Reshaping a minibinder against Cst-III

The target is Cst-III from Campylobacter jejuni: MSMNINALVCGNGPSLKNIDYKRLPKQFDVFRCNQFYFEDRYFVGKDVKYVFFNPFVFFEQYYTSKKLIQNEEYNIENIVCSTINLEYIDGFQFVDNFELYFSDAFLGHEIIKKLKDFFAYIKYNEIYNRQRITSGVYMCATAVALGYKSIYISGIDFYQDTNNLYAFDNNKKNLLNKCTGFKNQKFKFINHSMACDLQALDYLMKRYDVNIYSLNSDV

The starting design is a 93-residue minibinder: MEGFTEEELKEFTKNQLEFLKVLIDEGFHKEEFEELYEIGKKLADEEKYEELEEYLREVLKDPNSPKPNKQFAFFYLQSAAALAKILAERRRR

Predicted starting complex, target first:
Amino acid sequence: MSMNINALVCGNGPSLKNIDYKRLPKQFDVFRCNQFYFEDRYFVGKDVKYVFFNPFVFFEQYYTSKKLIQNEEYNIENIVCSTINLEYIDGFQFVDNFELYFSDAFLGHEIIKKLKDFFAYIKYNEIYNRQRITSGVYMCATAVALGYKSIYISGIDFYQDTNNLYAFDNNKKNLLNKCTGFKNQKFKFINHSMACDLQALDYLMKRYDVNIYSLNSDV
Amino acid sequence: MEGFTEEELKEFTKNQLEFLKVLIDEGFHKEEFEELYEIGKKLADEEKYEELEEYLREVLKDPNSPKPNKQFAFFYLQSAAALAKILAERRRR
Repeated sequence: MSMNINALVCGNGPSLKNIDYKRLPKQFDVFRCNQFYFEDRYFVGKDVKYVFFNPFVFFEQYYTSKKLIQNEEYNIENIVCSTINLEYIDGFQFVDNFELYFSDAFLGHEIIKKLKDFFAYIKYNEIYNRQRITSGVYMCATAVALGYKSIYISGIDFYQDTNNLYAFDNNKKNLLNKCTGFKNQKFKFINHSMACDLQALDYLMKRYDVNIYSLNSDV
Repeated sequence: MEGFTEEELKEFTKNQLEFLKVLIDEGFHKEEFEELYEIGKKLADEEKYEELEEYLREVLKDPNSPKPNKQFAFFYLQSAAALAKILAERRRR
């Protein structure tokens, strides 16, 4: 039972290098996303309770995570596909097929939709304002939906510049590094913004009475 | 796949097949993925994207298809179908 367990939600931004470990509680579950395994040291250990991957590259990240587990580089308990609107995956019965072929993974929207008001809020922003929360905020919302009451964040820096803003260097640990064509591929994406992320975090804290703490070296 | 150009979908398809080759080389489902890769790569190299879509649909429909092959087809059918739709619309003109 994860009730009364704290969540440590880590994005991949530079603030991950500045975790104030003294502020962490004695027990917490770790949430990681995307290319978290590019780290050159274990910023928050090998034990990952939930890992989150974008739907567009889920197949590739799913198998990368299997390789990481096989090599004992990480202990990954739960794999989540970070879905919100299935309109990008239209043309077939996505939910039923996902459950058939990825029965050891979860569709994130099925978890987050338990927060009915918040789910409607983020869907509205995506559809009508073309603004999407980042993976970091997505993980926070998932933690709230799962029942975590205190959420500690690091590496959520609110801006995306994939050329130079990871907390760590790329390394040889993932399968995508062996696929040169994939590394050169650019994806079109709905807009992210600091305002969108901060408004969503504020919404979560006020609506569901949860605490979200930054693990920066200041307060 | 709305908003992607024909050229972007072709590149994505090539990258998906390249990743499948990486999985084969790493020992993931080698026997199952090798046939899938050979057929998919041939069709993509020959720019037969409508046939690629049909092949992936057949993989999903065939109860004897291995589960890993259905995983691949499930995720990549959407891009193949989008590309095939673009090509079919071009022929209608």

The site centers on an aromatic patch of the target that includes Phe58, Phe59, Tyr63, Phe94, Phe98, Tyr101 and Phe102. The binder sets its fourth helix against this patch, while its first helix runs past target Phe59 and the stretch from Leu175 to Phe182. All structures and outcomes here are model predictions, and experiments might show something different.

Each round makes a few swaps in the reference, the best design so far, and only a variant that ranks higher replaces it.

What happens with F12H and A81R? Binder Phe12, in the first helix, rests on target Phe56 and Gln185, while Ala81, in the fourth, has no steady partner. The variant ranks higher and becomes the reference. His12 still lies against target Phe56 and now hydrogen-bonds to Gln185, and Arg81 forms a salt bridge with target Asp90. Both add polar pairings that plausibly help, though their shares cannot be separated.

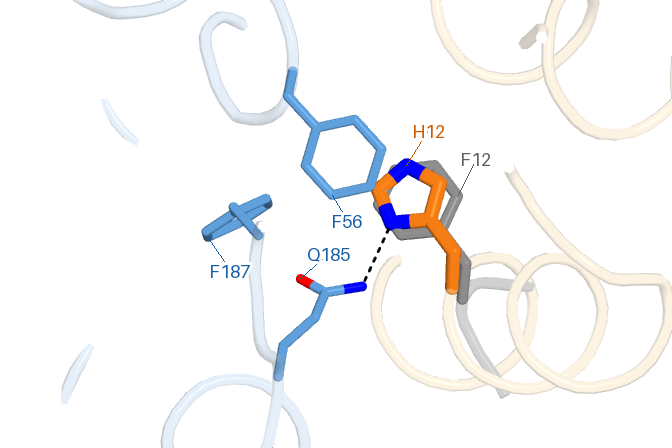
F12H is shown by target Phe56, Gln185 and Phe187, with the old side chain gray, the new one orange and target residues blue. Dashes in these pictures mark polar contacts in a single prediction; the discussion ignores those that don't recur across predictions.

How do N15D and L23Y fare in the first helix? Binder Asn15 touches target Gly181 and Phe182, and Leu23 covers target Phe59 and Tyr63. This pair ranks lower. Asp15 hydrogen-bonds to target Thr180 and the Gly181 backbone, and Tyr23 to Thr64, but they leave Phe182 and Phe59 respectively. Binder Glu18 also loses its hold on target Cys179 and Thr180. The new bonds apparently do not repay the disturbed fit.

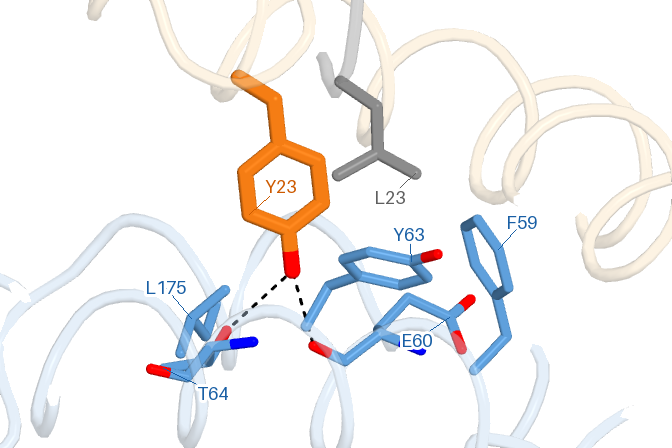
L23Y is shown with target Phe59, Tyr63 and Thr64.

What about Q16M, F75R and Q78F? Binder Gln16 only grazes target Glu60, and Gln78 grazes Tyr88 and Asp90, whereas Phe75 nestles among target Phe58, Phe59, Phe98 and Phe102. The result ranks lower, and the binder shifts. Met16 reaches target Phe59, and Phe78 meets Ile89 and Asp90. Arg75 pairs with target Glu60 but keeps only Phe59 of its former neighbors, suggesting that a charged side chain suits this aromatic pocket poorly.

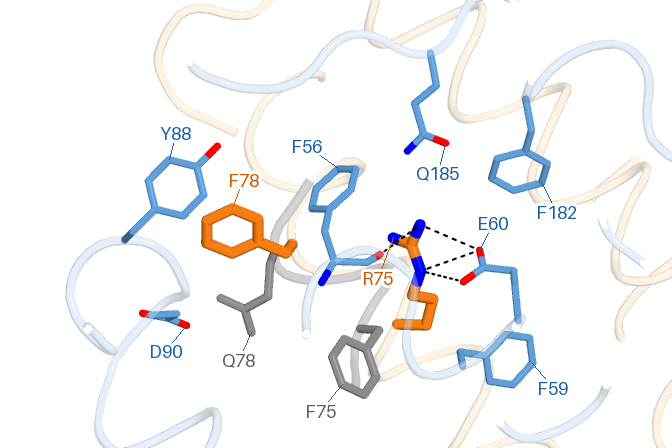
F75R and Q78F are shown with target Phe56, Phe59, Glu60, Tyr88 and Asp90.

Where do M1Y and Q71E lead? Binder Met1 lies on target Phe56. Gln71, in the fourth helix, sits among target Phe59, Tyr63, Tyr101 and Phe102, hydrogen-bonding to Tyr63 and the Tyr101 backbone. The design ranks far lower. Tyr1 keeps the Phe56 contact, and Glu71 keeps the Tyr63 bond but loses the backbone one. Glutamate cannot donate a hydrogen bond as glutamine does, and it brings charge among aromatic rings, making it the likelier cause.

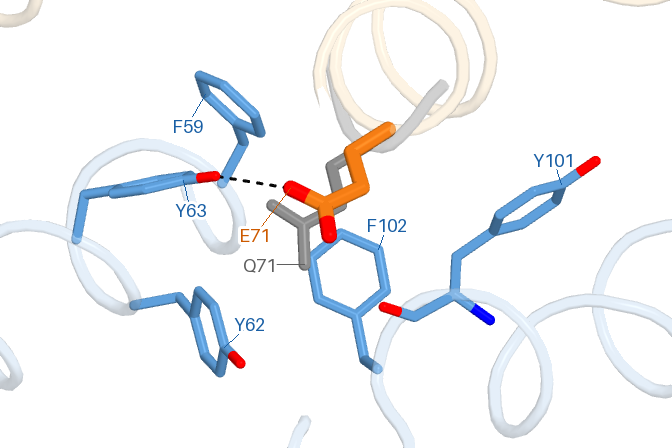
Q71E is shown with target Phe59, Tyr63, Tyr101 and Phe102.

And if the swaps are L60V and Q71V? Binder Leu60, in the third helix, leans on target Tyr101, whose backbone bonds to binder Gln71. They rank far lower. Val60 falls out of contact, and Val71 touches target Phe59, Tyr101 and Phe102 without either hydrogen bond. Lost polar anchoring and shorter reach may both contribute.

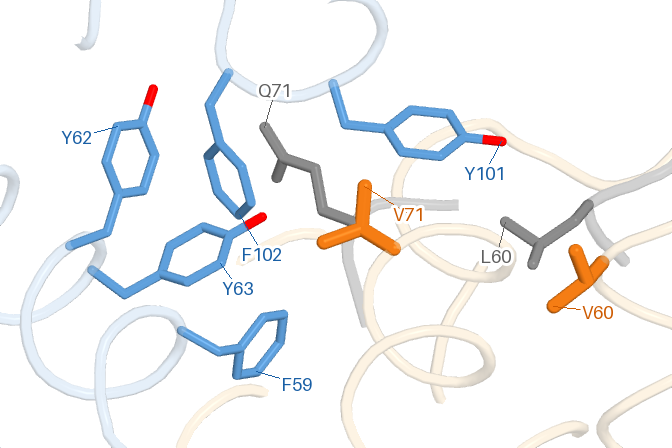
Q71V and L60V are shown with target Phe59, Tyr63, Tyr101 and Phe102.

What do Q16L and Q71S do? Binder Gln16 hardly meets target Glu60, while Gln71 links target Tyr63 and Tyr101. The variant ranks far lower, with the binder displaced. Leu16 settles against Glu60, and Ser71 touches only Tyr101. Serine is polar but probably too short to span the gap that glutamine bridges.

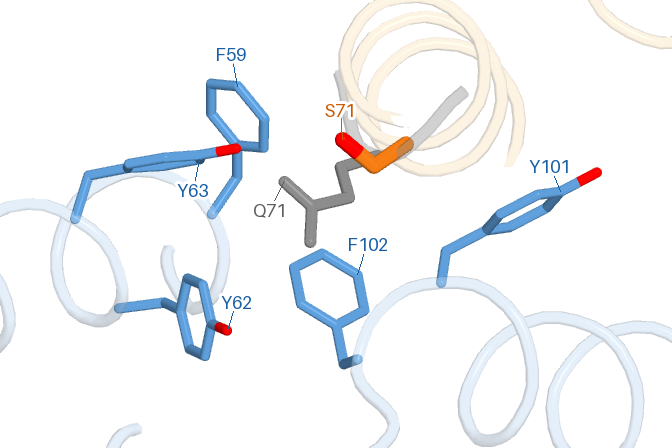
Q71S is shown with target Phe59, Tyr63, Tyr101 and Phe102.

How does the design respond to E2L, G3N and N15D? Binder Glu2 and Gly3, in the opening loop, have no steady partners, and Asn15 rests on target Gly181 and Phe182. It ranks lower and sits differently on the target. Leu2 and Asn3 find no partners either. Asp15 gains a salt bridge with target Lys183, but binder Glu18 again loses Cys179 and its bond to the Thr180 backbone. The repetition hints that aspartate unsettles this edge of the site.

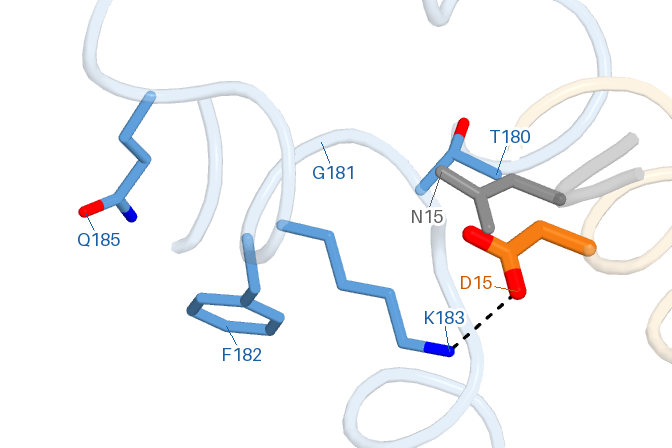
N15D is shown with target Thr180, Gly181, Phe182 and Lys183.

What comes of Y76F, Q78R and A88G, all in the fourth helix? In the reference, binder Tyr76 and Ala88 make no lasting contact, and Gln78 brushes target Tyr88 and Asp90. This combination ranks higher and is carried forward. Arg78 lies against target Ile89, while Phe76 and Gly88 have no steady partners. Elsewhere, binder Phe4 gains target Phe187, His12 bonds to the Phe56 backbone, and Phe75 reaches Phe94, although binder Glu26 loses its salt bridge with target Lys67. Better overall seating may explain the gain, but no single swap can claim it.

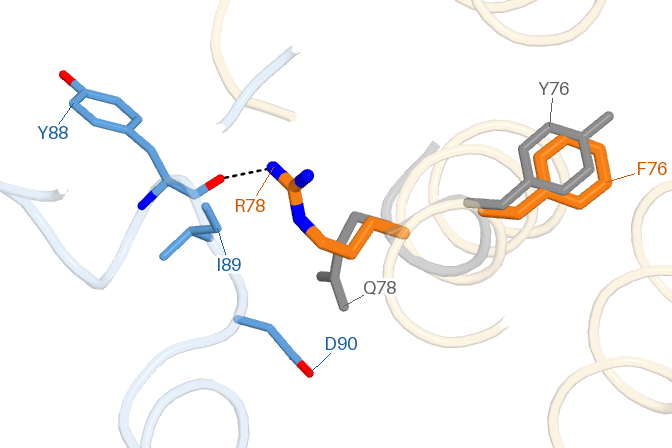
Q78R and Y76F are shown with target Tyr88, Ile89 and Asp90.

How do V22Y and Q71L compare with this reference? Binder Val22, in the first helix, fits against target Leu175, Lys178 and Cys179, and Gln71 still bonds to target Tyr63 and Tyr101. The pair ranks far lower. Tyr22 retains only Lys178, perhaps because its ring is too bulky. Leu71 keeps much of the aromatic packing but neither hydrogen bond, which suggests that filling the space is not enough.

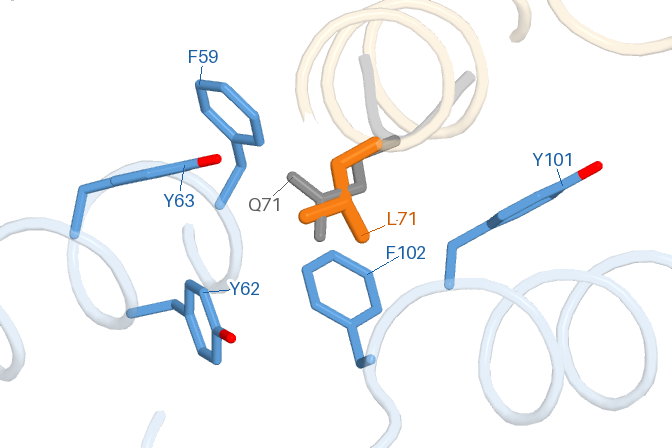
Q71L is shown with target Phe59, Tyr63, Tyr101 and Phe102.

What follows from E2L, E8I and K67F? Binder Glu2 now touches target Tyr88, Glu8 has no steady partner, and binder Lys67 lies along target Tyr101. Together the swaps rank far lower. Leu2 only skims the target, Ile8 stays out of contact, and Phe67 keeps Tyr101. Binder His12 loses its bond to the target Phe56 backbone, but such modest contact changes do not explain so large a drop.

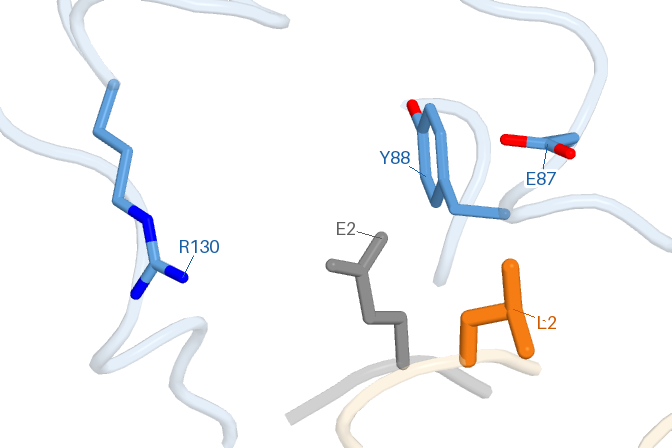
E2L is shown with target Glu87, Tyr88 and Arg130.

What is the effect of Q16L, V22I and R81L? Binder Gln16 grazes target Glu60 and Phe182, Val22 meets Leu175, Lys178 and Cys179, and Arg81 pairs with Asp90. This design ranks far lower. Leu16 remains marginal, Ile22 loses target Leu175, and Leu81 has no partner. The contacts gained with the current reference at binder Phe4, His12 and Phe75 also vanish, so the cost may be spread across the interface.

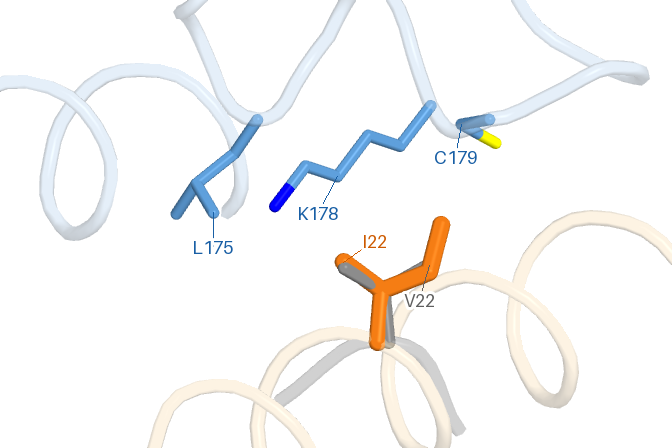
V22I is shown with target Leu175, Lys178 and Cys179.

How about L23E, E26H and F75A? Binder Leu23 covers target Phe59 and Tyr63, Glu26 touches Leu175 and pairs with Lys178, and Phe75 fills the aromatic pocket. The variant ranks far lower. Glu23 turns to a salt bridge with target Lys67, His26 keeps only Leu175, and Ala75 reaches only Phe59. The loss of so much hydrophobic packing, along with the Lys178 pairing, probably outweighs the new bridge.

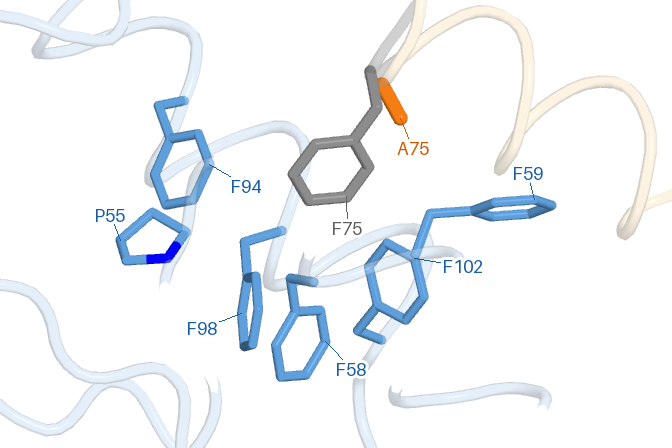
F75A is shown with target Phe58, Phe59, Phe94, Phe98 and Phe102.

Where do E26K, L60I and K70Q leave the design? Binder Glu26 pairs with target Lys178, while Leu60 and Lys70 both flank target Tyr101. It ranks far lower, and the binder moves. Ile60 and Gln70 both keep Tyr101, with Ile60 adding a hydrogen bond through its backbone, but Lys26 has no steady contact. Repulsion from target Lys178 and nearby Lys67 is a plausible reason.

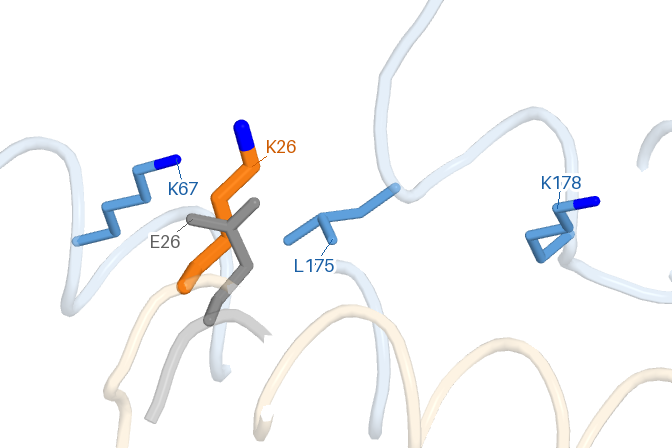
E26K is shown with target Lys67, Leu175 and Lys178.

What if E26K comes with E18D and R81Q? Besides the pairing of binder Glu26 with target Lys178, these swaps involve Glu18, which touches target Cys179 and bonds to the Thr180 backbone, and Arg81, the partner of target Asp90. The trio ranks far lower. Asp18 and Gln81 lose their contacts, and Lys26 touches only target Leu175. The reversed charge at position 26, shared with the previous round, is again a suspect.

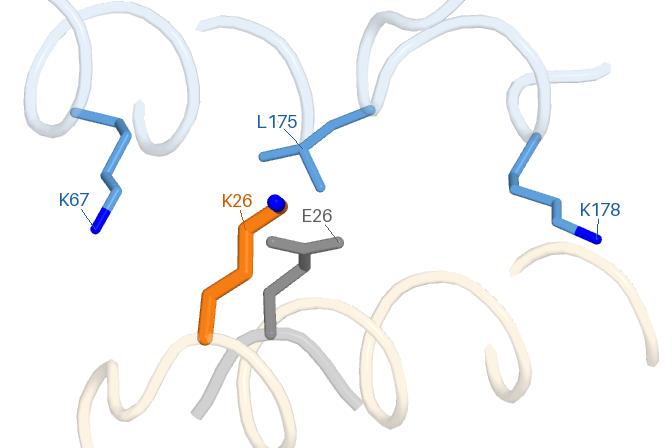
E26K is shown in this variant beside target Lys67, Leu175 and Lys178.

What do E18S, R78P and R81E bring? Binder Glu18 contacts target Cys179 and Thr180, Arg78 lies on Ile89, and Arg81 pairs with Asp90. The variant ranks about level with the reference, which stays in place. Ser18 just brushes Cys179, and Pro78 and Glu81 have no steady partners. Binder Glu26 regains target Lys67, and binder Lys67 bonds to target Ser103, which may compensate. The original contacts thus look dispensable, cautioning against blaming earlier drops on positions 18 or 81 alone.

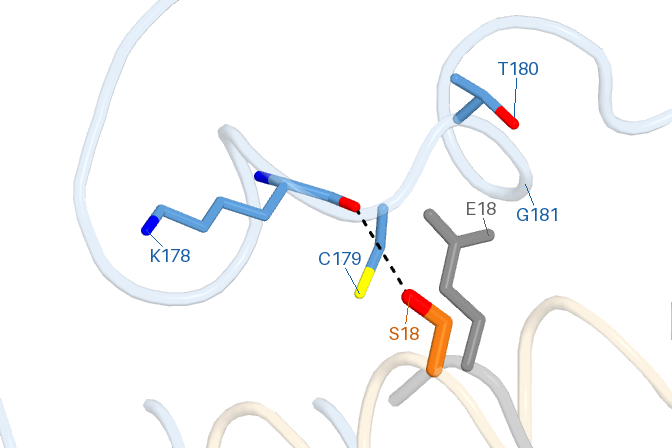
E18S is shown with target Lys178, Cys179 and Thr180.

How do L23I and F75L fare? Binder Leu23 rests on target Phe59 and Tyr63, and Phe75 on Phe58, Phe59, Phe94, Phe98 and Phe102. The pair ranks lower. Ile23 keeps both partners, but Leu75 no longer reaches target Phe94 or Phe98. Leucine is suitably hydrophobic, yet it seems to fill the pocket less completely than a phenyl ring.

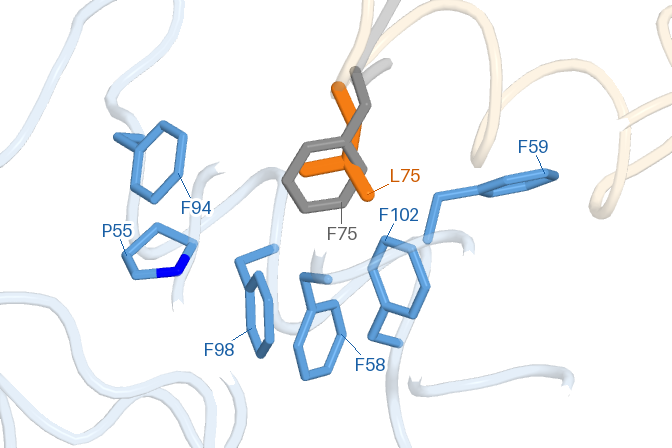
F75L is shown with target Phe58, Phe59, Phe94, Phe98 and Phe102.

The best design carries F12H, Y76F, Q78R, A81R and A88G. It ranks far higher than the start, and its interface is predicted with confidence.

Its sequence is: MEGFTEEELKEHTKNQLEFLKVLIDEGFHKEEFEELYEIGKKLADEEKYEELEEYLREVLKDPNSPKPNKQFAFFFLRSARALAKILGERRRR

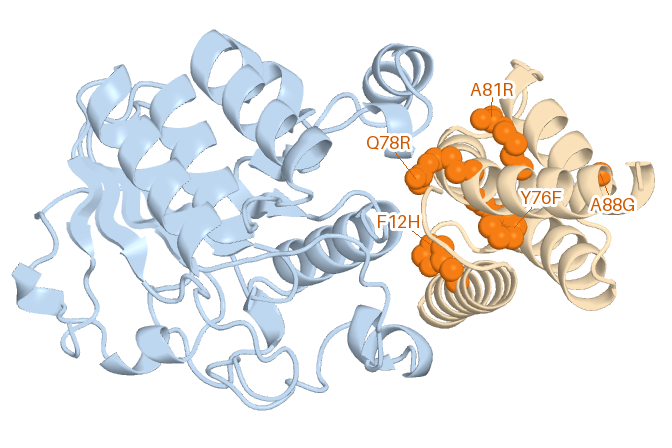
The final complex shows the target in pale blue and the binder in pale orange, with side chains that differ from the start as orange spheres.

For this target, the predictions favor a hydrophobic center held by well-placed polar groups, bearing in mind that no swap is tested alone. Binder position 71 favors glutamine, which bonds to both target Tyr63 and the Tyr101 backbone; every variant with an acidic, shorter or nonpolar replacement ranks far lower. Position 75 favors phenylalanine in the aromatic pocket, and position 26 favors glutamate facing target Lys178. Compact hydrophobic side chains, binder Val22 and Leu23, suit the surface from target Leu175 to Phe59 and Tyr63. Binder Phe19 and Phe74 also pack broadly, though neither is varied.

At the rim, binder His12, Arg78 and Arg81 belong to the best design, but the arginines appear replaceable. The predictions argue against charge or a smaller side chain at binder position 75, lysine at 26, aspartate at 15, and giving up central packing for a new hydrogen bond or salt bridge.